The target is a lipase modulator from Lysobacter, or possibly one domain of it.

Target sequence: MLATPQAQQYRQRQRFQHEARQFFAQAERLPASERERRAQALQRDIDAYEGAGELSAGETVLLRVALIRATVADPARQAELVEALAARYRGEAERRNAQWLRQQAQDPRFRDYKRREQEIVAEVMAMRAFPGGLSRDEYLRQRLQAERERVYR

Starting minibinder sequence: MSIKSTKEFFEEIEEKLEKFDDFLKFFNNDGDDFGQEEWIKYWDNFDKLLDDLVEETKKLIKKKK

Structure prediction before any mutation:
Amino acid sequence: MLATPQAQQYRQRQRFQHEARQFFAQAERLPASERERRAQALQRDIDAYEGAGELSAGETVLLRVALIRATVADPARQAELVEALAARYRGEAERRNAQWLRQQAQDPRFRDYKRREQEIVAEVMAMRAFPGGLSRDEYLRQRLQAERERVYR
Amino acid sequence: MSIKSTKEFFEEIEEKLEKFDDFLKFFNNDGDDFGQEEWIKYWDNFDKLLDDLVEETKKLIKKKK
């Protein structure tokens, strides 16, 4: 059976994850030059997967922190580098959040949904009984999901 | 008390990330269907992850003393 592109991407991802775990398991026992070589190769792979949107921010930060721990002997230096990495990603998260909020605020669909959300919450909080034996929370979630689908169709 | 290996450190942090698995899958979707509540929860959880990573690394300094 010929492999599909999706199946090949899945296997490549699994090999990457396996290779990373193996490296972290044995990094302390590797000669320094081999450890540095493999760490550099992993860093290039992490950068490529992050740039392609194939790693979550959490996975990426975890892998980069593990690389710092595997390649930097001094714990004080490790802490400095992890703090710098955390500050970098916190700054990136702040920029992405600000951009997202700006885009949503300028989108007429977002403004329509937020107005409708307030109306729907008020309506559901005033109700005494709900269709199909749903709880108030379940019904509210259904109403809000339906409204999102209506607005963002 | 021994210093944690890189493997042990990675596994501890990965376990914490698994508790937020739904939140992490959020990055793998381009965010077009994000509600504001989900977006806020996502970044709150990511901020907590960053705090955890910093604190775990600082514990290594304390153990060496």

All structures and outcomes below come from a structural model and are plausible predictions, not measurements.

Trial 1 makes the mutation L50A in the starting design, which serves as the reference until a variant outperforms it. L50, in binder helix 3, lies against target V61, A86, Y89 and R90. The variant is predicted to bind far worse and cannot be placed reliably on the target. Alanine is probably too small to fill the nonpolar space that leucine occupies.

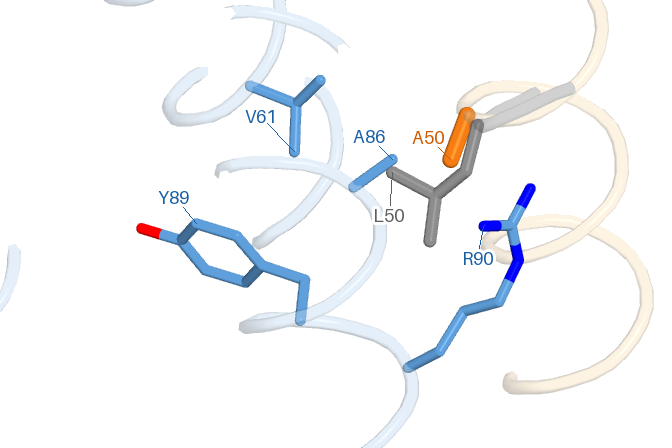
L50A beside target V61, A86, Y89 and R90, with the old side chain gray, the new one orange and target residues blue. The close-ups each come from a single predicted structure, whose polar contacts are dashed; the text counts only contacts that most of the models share.

Trial 2 combines L24F, G31S and T57V. L24, in helix 2, only grazes target S56 and G58, loop residue G31 brushes target W100, and T57, in helix 3, rests on target Q78, A79 and V82. This design is predicted to bind far better and becomes the reference. In a shifted pose, binder F24 covers target A57, G58 and V61, V57 meets target V65 and V82, and S31 has no lasting contact. Better nonpolar packing at positions 24 and 57 is a likely explanation, although no mutation can be credited individually.

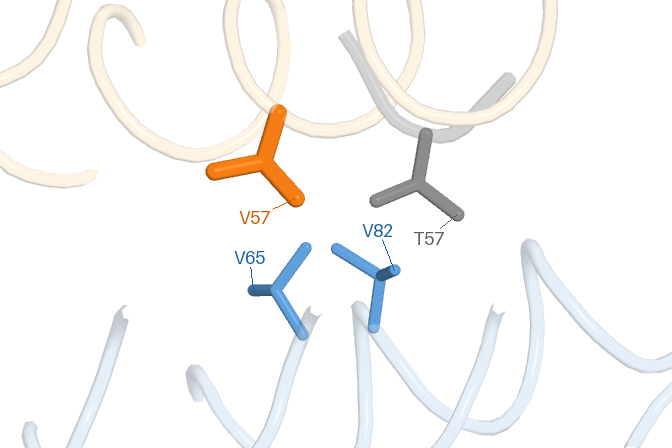
T57V with target V65 and V82.

Trial 3 introduces F10Y, W43Y and I61A. In helix 1, F10 touches target F24, L62 and A66. In helix 3, W43 lies on target A93, E94 and N97, and I61 on target V65, I68 and Q78. The model predicts worse binding, so the reference stays. The pose moves and Y10 adds target R21 and L63, but Y43 loses E94 and A61 reaches only target P75. The smaller side chains in helix 3 may cover the surface less well.

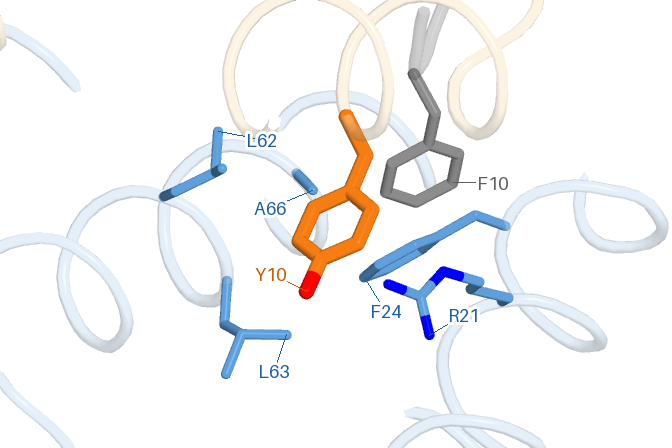
F10Y among target R21, F24, L62, L63 and A66.

Trial 4 tests F10Y alone, adding a hydroxyl to the ring that sits on target F24, L62 and A66. Predicted binding is far worse, and no dependable pose emerges. The hydroxyl may be hard to accommodate in this particular background, but tyrosine does settle into the site in trial 3, so it is not simply excluded.

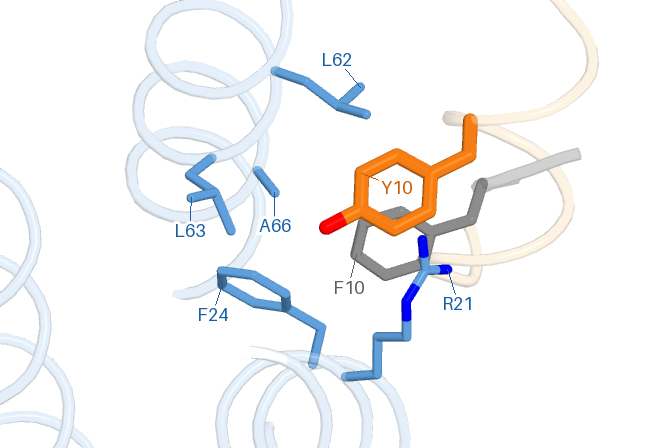
F10Y alone, with target R21, F24, L62, L63 and A66.

In trial 5, F27P replaces a helix 2 ring that contacts target A57, Y89, E92 and A93. The result is a design predicted to bind far worse, with no well-defined complex. Proline removes the aromatic surface and lacks the backbone NH needed for helical hydrogen bonding, and either could be responsible.

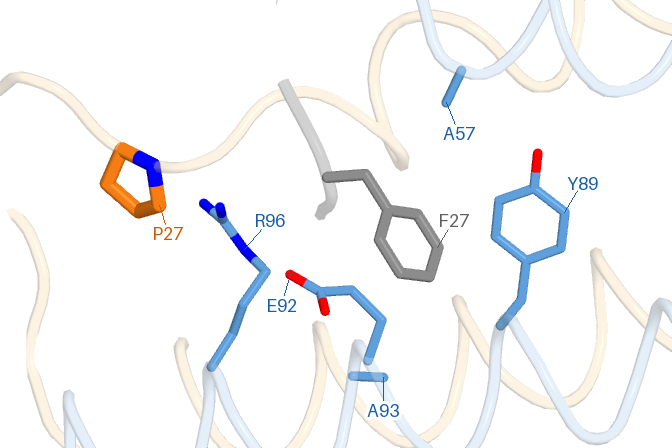
F27P near target A57, Y89, E92, A93 and R96.

Trial 6 makes W43K, changing the tryptophan that spans target A93, E94 and N97. It is predicted to bind worse. K43 keeps A93 and forms a salt bridge with E94, but loses N97, and the altered pose brings binder D47 close to the like-charged E94. An exposed ion pair seems a poor substitute for a broad ring.

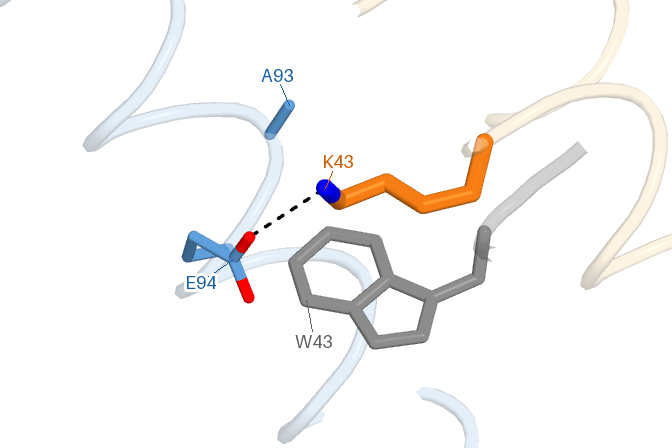
W43K with target A93 and E94.

Trial 7 brings together M1P, F9I and Q36D. The backbone of M1 hydrogen-bonds to target E28, and F9 rests on target A66 and R69. Q36, in helix 3, lies against target W100 and hydrogen-bonds to target Q104, D107 and Y152. The combination is predicted to bind far worse and leaves the pose uncertain. An aspartate near D107 could be repelled, and isoleucine offers less surface than phenylalanine, but these effects cannot be separated.

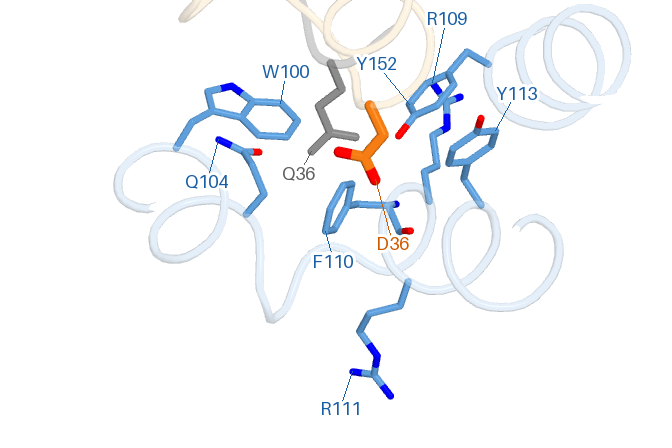
Q36D with nearby target residues, including W100, Q104 and Y152.

Trial 8 applies T6I, E14K and F24L. T6 touches target F24 and A25 and hydrogen-bonds to the backbone of the former. E14 lies against target L62, and binder F24 covers target A57, G58 and V61. Binding is expected to be far worse, and the model finds no convincing placement. Losing the threonine hydroxyl, reversing a charge and restoring the leucine that hardly reached the target could each contribute.

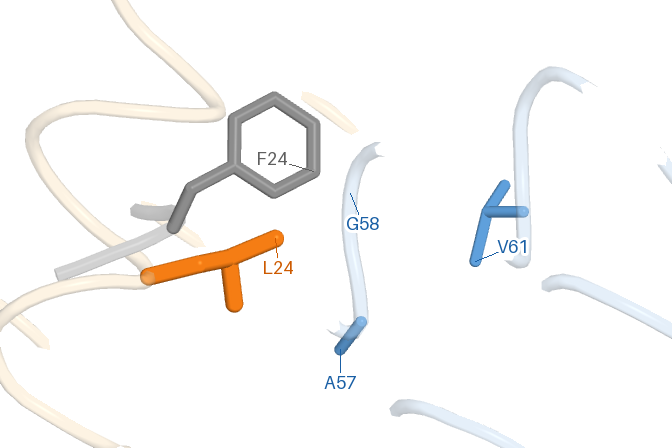
F24L beside target A57, G58 and V61.

The mutation in trial 9 is K58Y. This helix 3 lysine lies along target V82 and E83 and forms a salt bridge with the latter. The variant is predicted to bind far worse, and its position on the target is unresolved. Tyrosine is neutral, so the lost charge pairing is a probable cause.

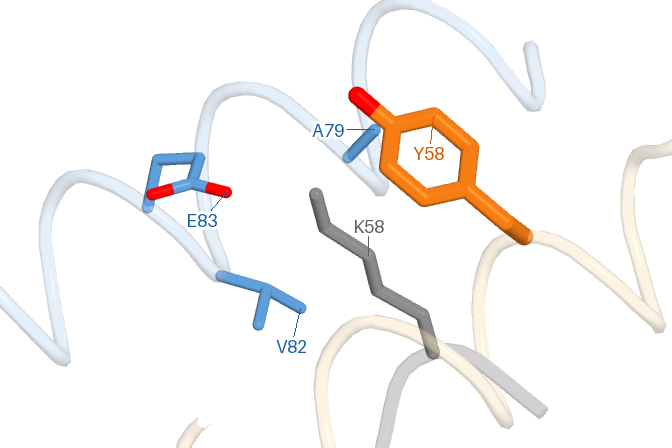
K58Y near target A79, V82 and E83.

Trial 10 combines F10Y, Q36F and L60H. F10 sits on target F24, L62 and A66, Q36 contacts target W100, Q104, D107 and Y152, and L60 has no persistent partner. Predicted to bind better, this design becomes the reference, with all three mutations retained. F36 trades the glutamine's hydrogen bonds for packing against target W100, F110, Y113, R148 and Y152. Y10 touches target F24, L62 and L63, H60 stays clear of the target, and binder K4 and T6 gain backbone hydrogen bonds to target R69 and E28, respectively. Since F10Y alone was unfavorable, the gain presumably depends on its companions. A ring in the aromatic cluster is the most plausible contributor, though Q36F is not isolated.

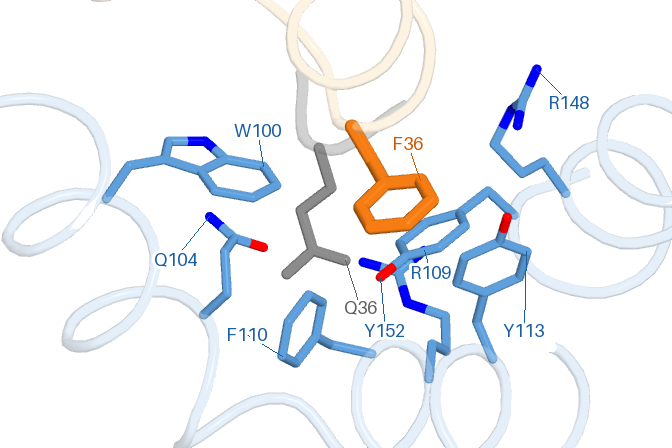
Q36F with surrounding target residues, including W100, F110, Y113, R148 and Y152.

Trial 11 makes T6V. In the current reference, T6 packs against target F24, A66 and A70 and hydrogen-bonds to target E28 and R69. The prediction is for far worse binding, without a reliable pose. Valine has nearly the same shape as threonine but a methyl in place of the hydroxyl, which suggests that side-chain hydrogen bonding matters here.

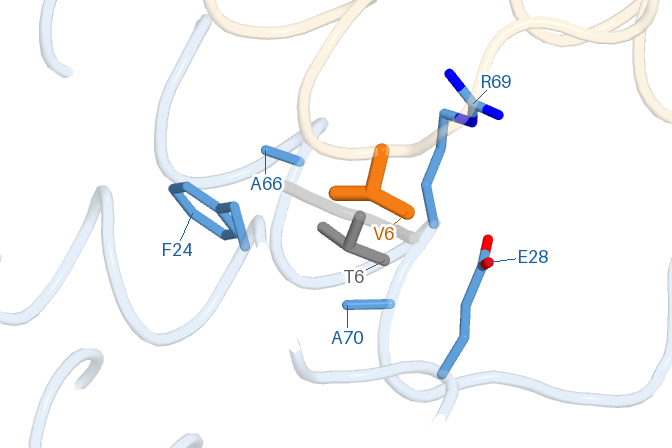
T6V among target F24, E28, A66, R69 and A70.

Trial 12 introduces K25P at a helix 2 position with no regular target contact. The design is predicted to bind far worse. P25 also stays off the target, but the pose changes: binder T6 loses its hydrogen bonds to target E28, while E14 gains a salt bridge with target R21. Proline probably distorts the helix that presents binder F24 and F27.

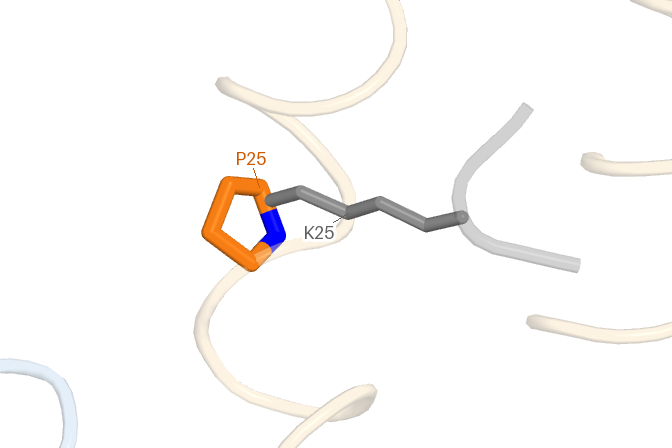
K25P, with no target residue near enough to show.

Trial 13 tests K4L, F27P and K65Q. K4 hydrogen-bonds through its backbone to target R69, F27 lies on target A57, Y89, E92 and A93, and the terminal K65 has no stable contact. Far worse binding is predicted, and the complex is poorly defined. F27P did the same alone in the previous reference and may be sufficient, so little can be learned about the other mutations.

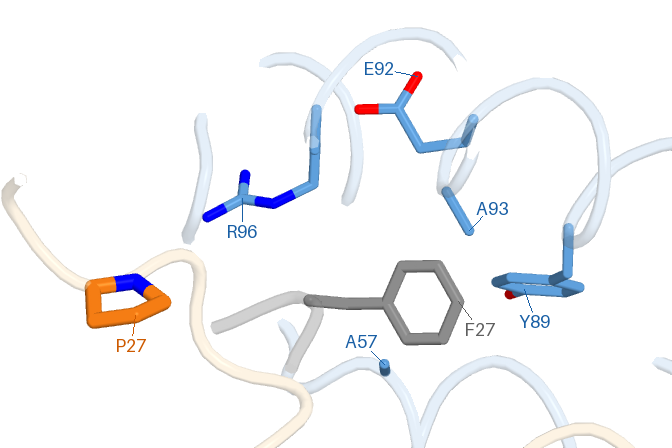
F27P with target A57, Y89, E92, A93 and R96.

Trial 14 carries F26W, N45D and K58Y. F26, in helix 2, touches target A93 and makes a backbone hydrogen bond to target R96. N45 has no consistent partner, while K58 lies on target A79 and pairs with target E83. This variant is predicted to bind far worse. Neither W26 nor D45 holds a target contact, and binder T6 loses its bonds to target E28. Y58 still touches A79 and E83, but a hydrogen bond replaces the salt bridge. That agrees with trial 9, although the lost contacts at position 26 may also matter.

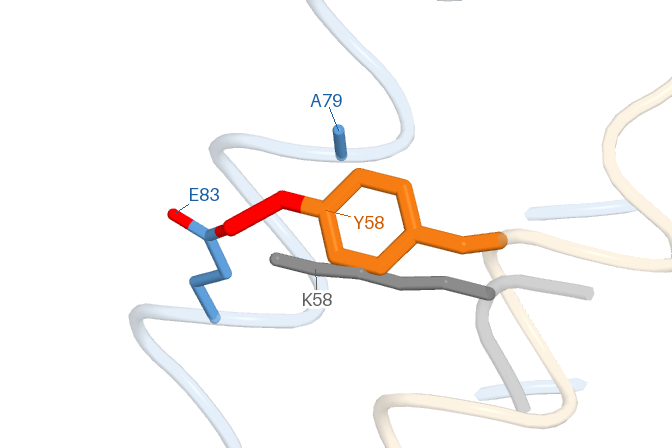
K58Y with target A79 and E83.

Trial 15 makes Y10K, E14D and D47N. Y10 rests on target F24, L62 and L63, E14 touches L62, and D47, in helix 3, forms a salt bridge with target R90. The modelled binding is far worse, with no settled pose. The mutations put a charge on a nonpolar patch, shorten its neighbor and neutralize the partner of R90, and any of these could be costly.

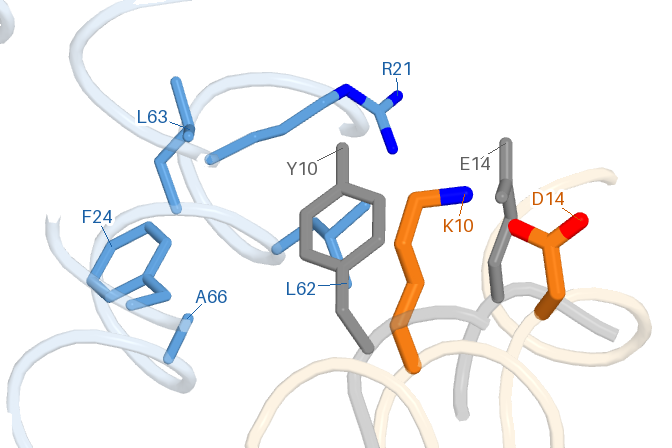
Y10K and E14D near target R21, F24, L62, L63 and A66.

In trial 16, K19E reverses the charge of a loop residue that has no lasting target contact. It is predicted to bind far worse. E19 makes no steady contact either, yet the binder shifts, T6 loses its hydrogen bonds to target E28, and E14 pairs with target R21. A similar rearrangement accompanies trials 12 and 14, but the contacts do not explain why this mutation causes it.

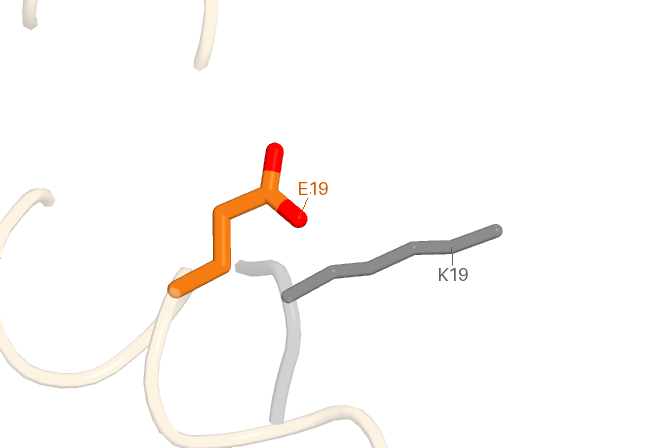
K19E, with no target residue within drawing range.

Trial 17 combines Y10Q, F24H and F27Y. Y10 contacts target F24, L62 and L63, binder F24 covers target A57, G58 and V61, and F27 meets target A57, Y89, E92 and A93. The design is expected to bind far worse and has no trustworthy pose. Each mutation makes a packing residue more polar, which probably suits these largely nonpolar surfaces badly.

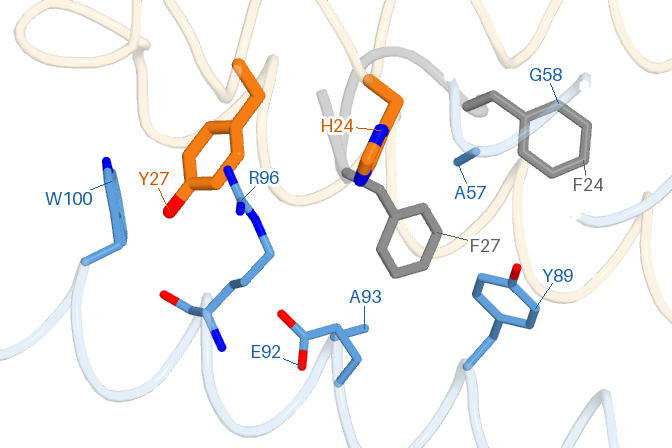
F24H and F27Y with neighboring target residues, including A57, G58, Y89, E92 and A93.

Trial 18 makes G35T in the loop just before binder F36, where the glycine has no persistent target contact. The variant is predicted to bind better and becomes the reference. T35 itself stays off the target, but binder N28 now touches target S56, the backbone of N29 hydrogen-bonds to target R96, and S31 rests on target W100, which binder I40 leaves. Threonine may act indirectly by restricting a flexible loop.

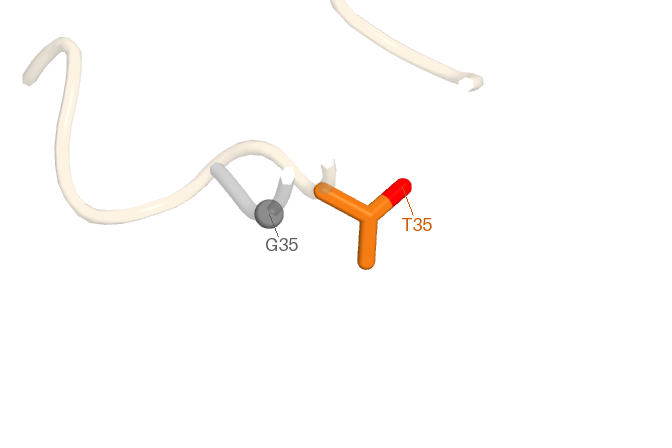
G35T, with no target residue close enough to appear.

The design from trial 18 is the best overall. It carries F10Y, L24F, G31S, G35T, Q36F, T57V and L60H, has a confidently modelled interface, and is predicted to bind far better than the starting design.

Final sequence: MSIKSTKEFYEEIEEKLEKFDDFFKFFNNDSDDFTFEEWIKYWDNFDKLLDDLVEEVKKHIKKKK

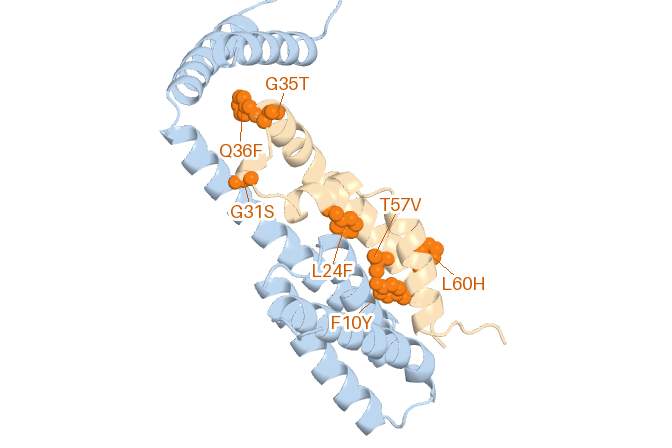
The final complex, with the target pale blue, the binder pale orange and side chains that differ from the start as orange spheres.

For this target, the predictions favor broad nonpolar side chains along its helical surface. These include binder F24 over target A57, G58 and V61, F27 against target Y89 and A93, W43 on target A93 and N97, and L50 by target A86 and R90. Binder F36 in the cluster around target W100 and V57 on target V65 and V82 fit this pattern, though both arrived with other mutations. Position 10 appears to need a ring against target F24 and L62, with tyrosine favorable only in some company.

The preferred polar residues are threonine at binder position 6 for target E28 and R69, and lysine at 58 for target E83. Binder D47 and D51 pair with target R90, but neither is tested alone. The predictions argue against smaller or charged replacements for the large packing residues and against proline in helix 2. Loop positions away from the target also deserve care, since the model favors lysine over glutamate at 19 and threonine over glycine at 35.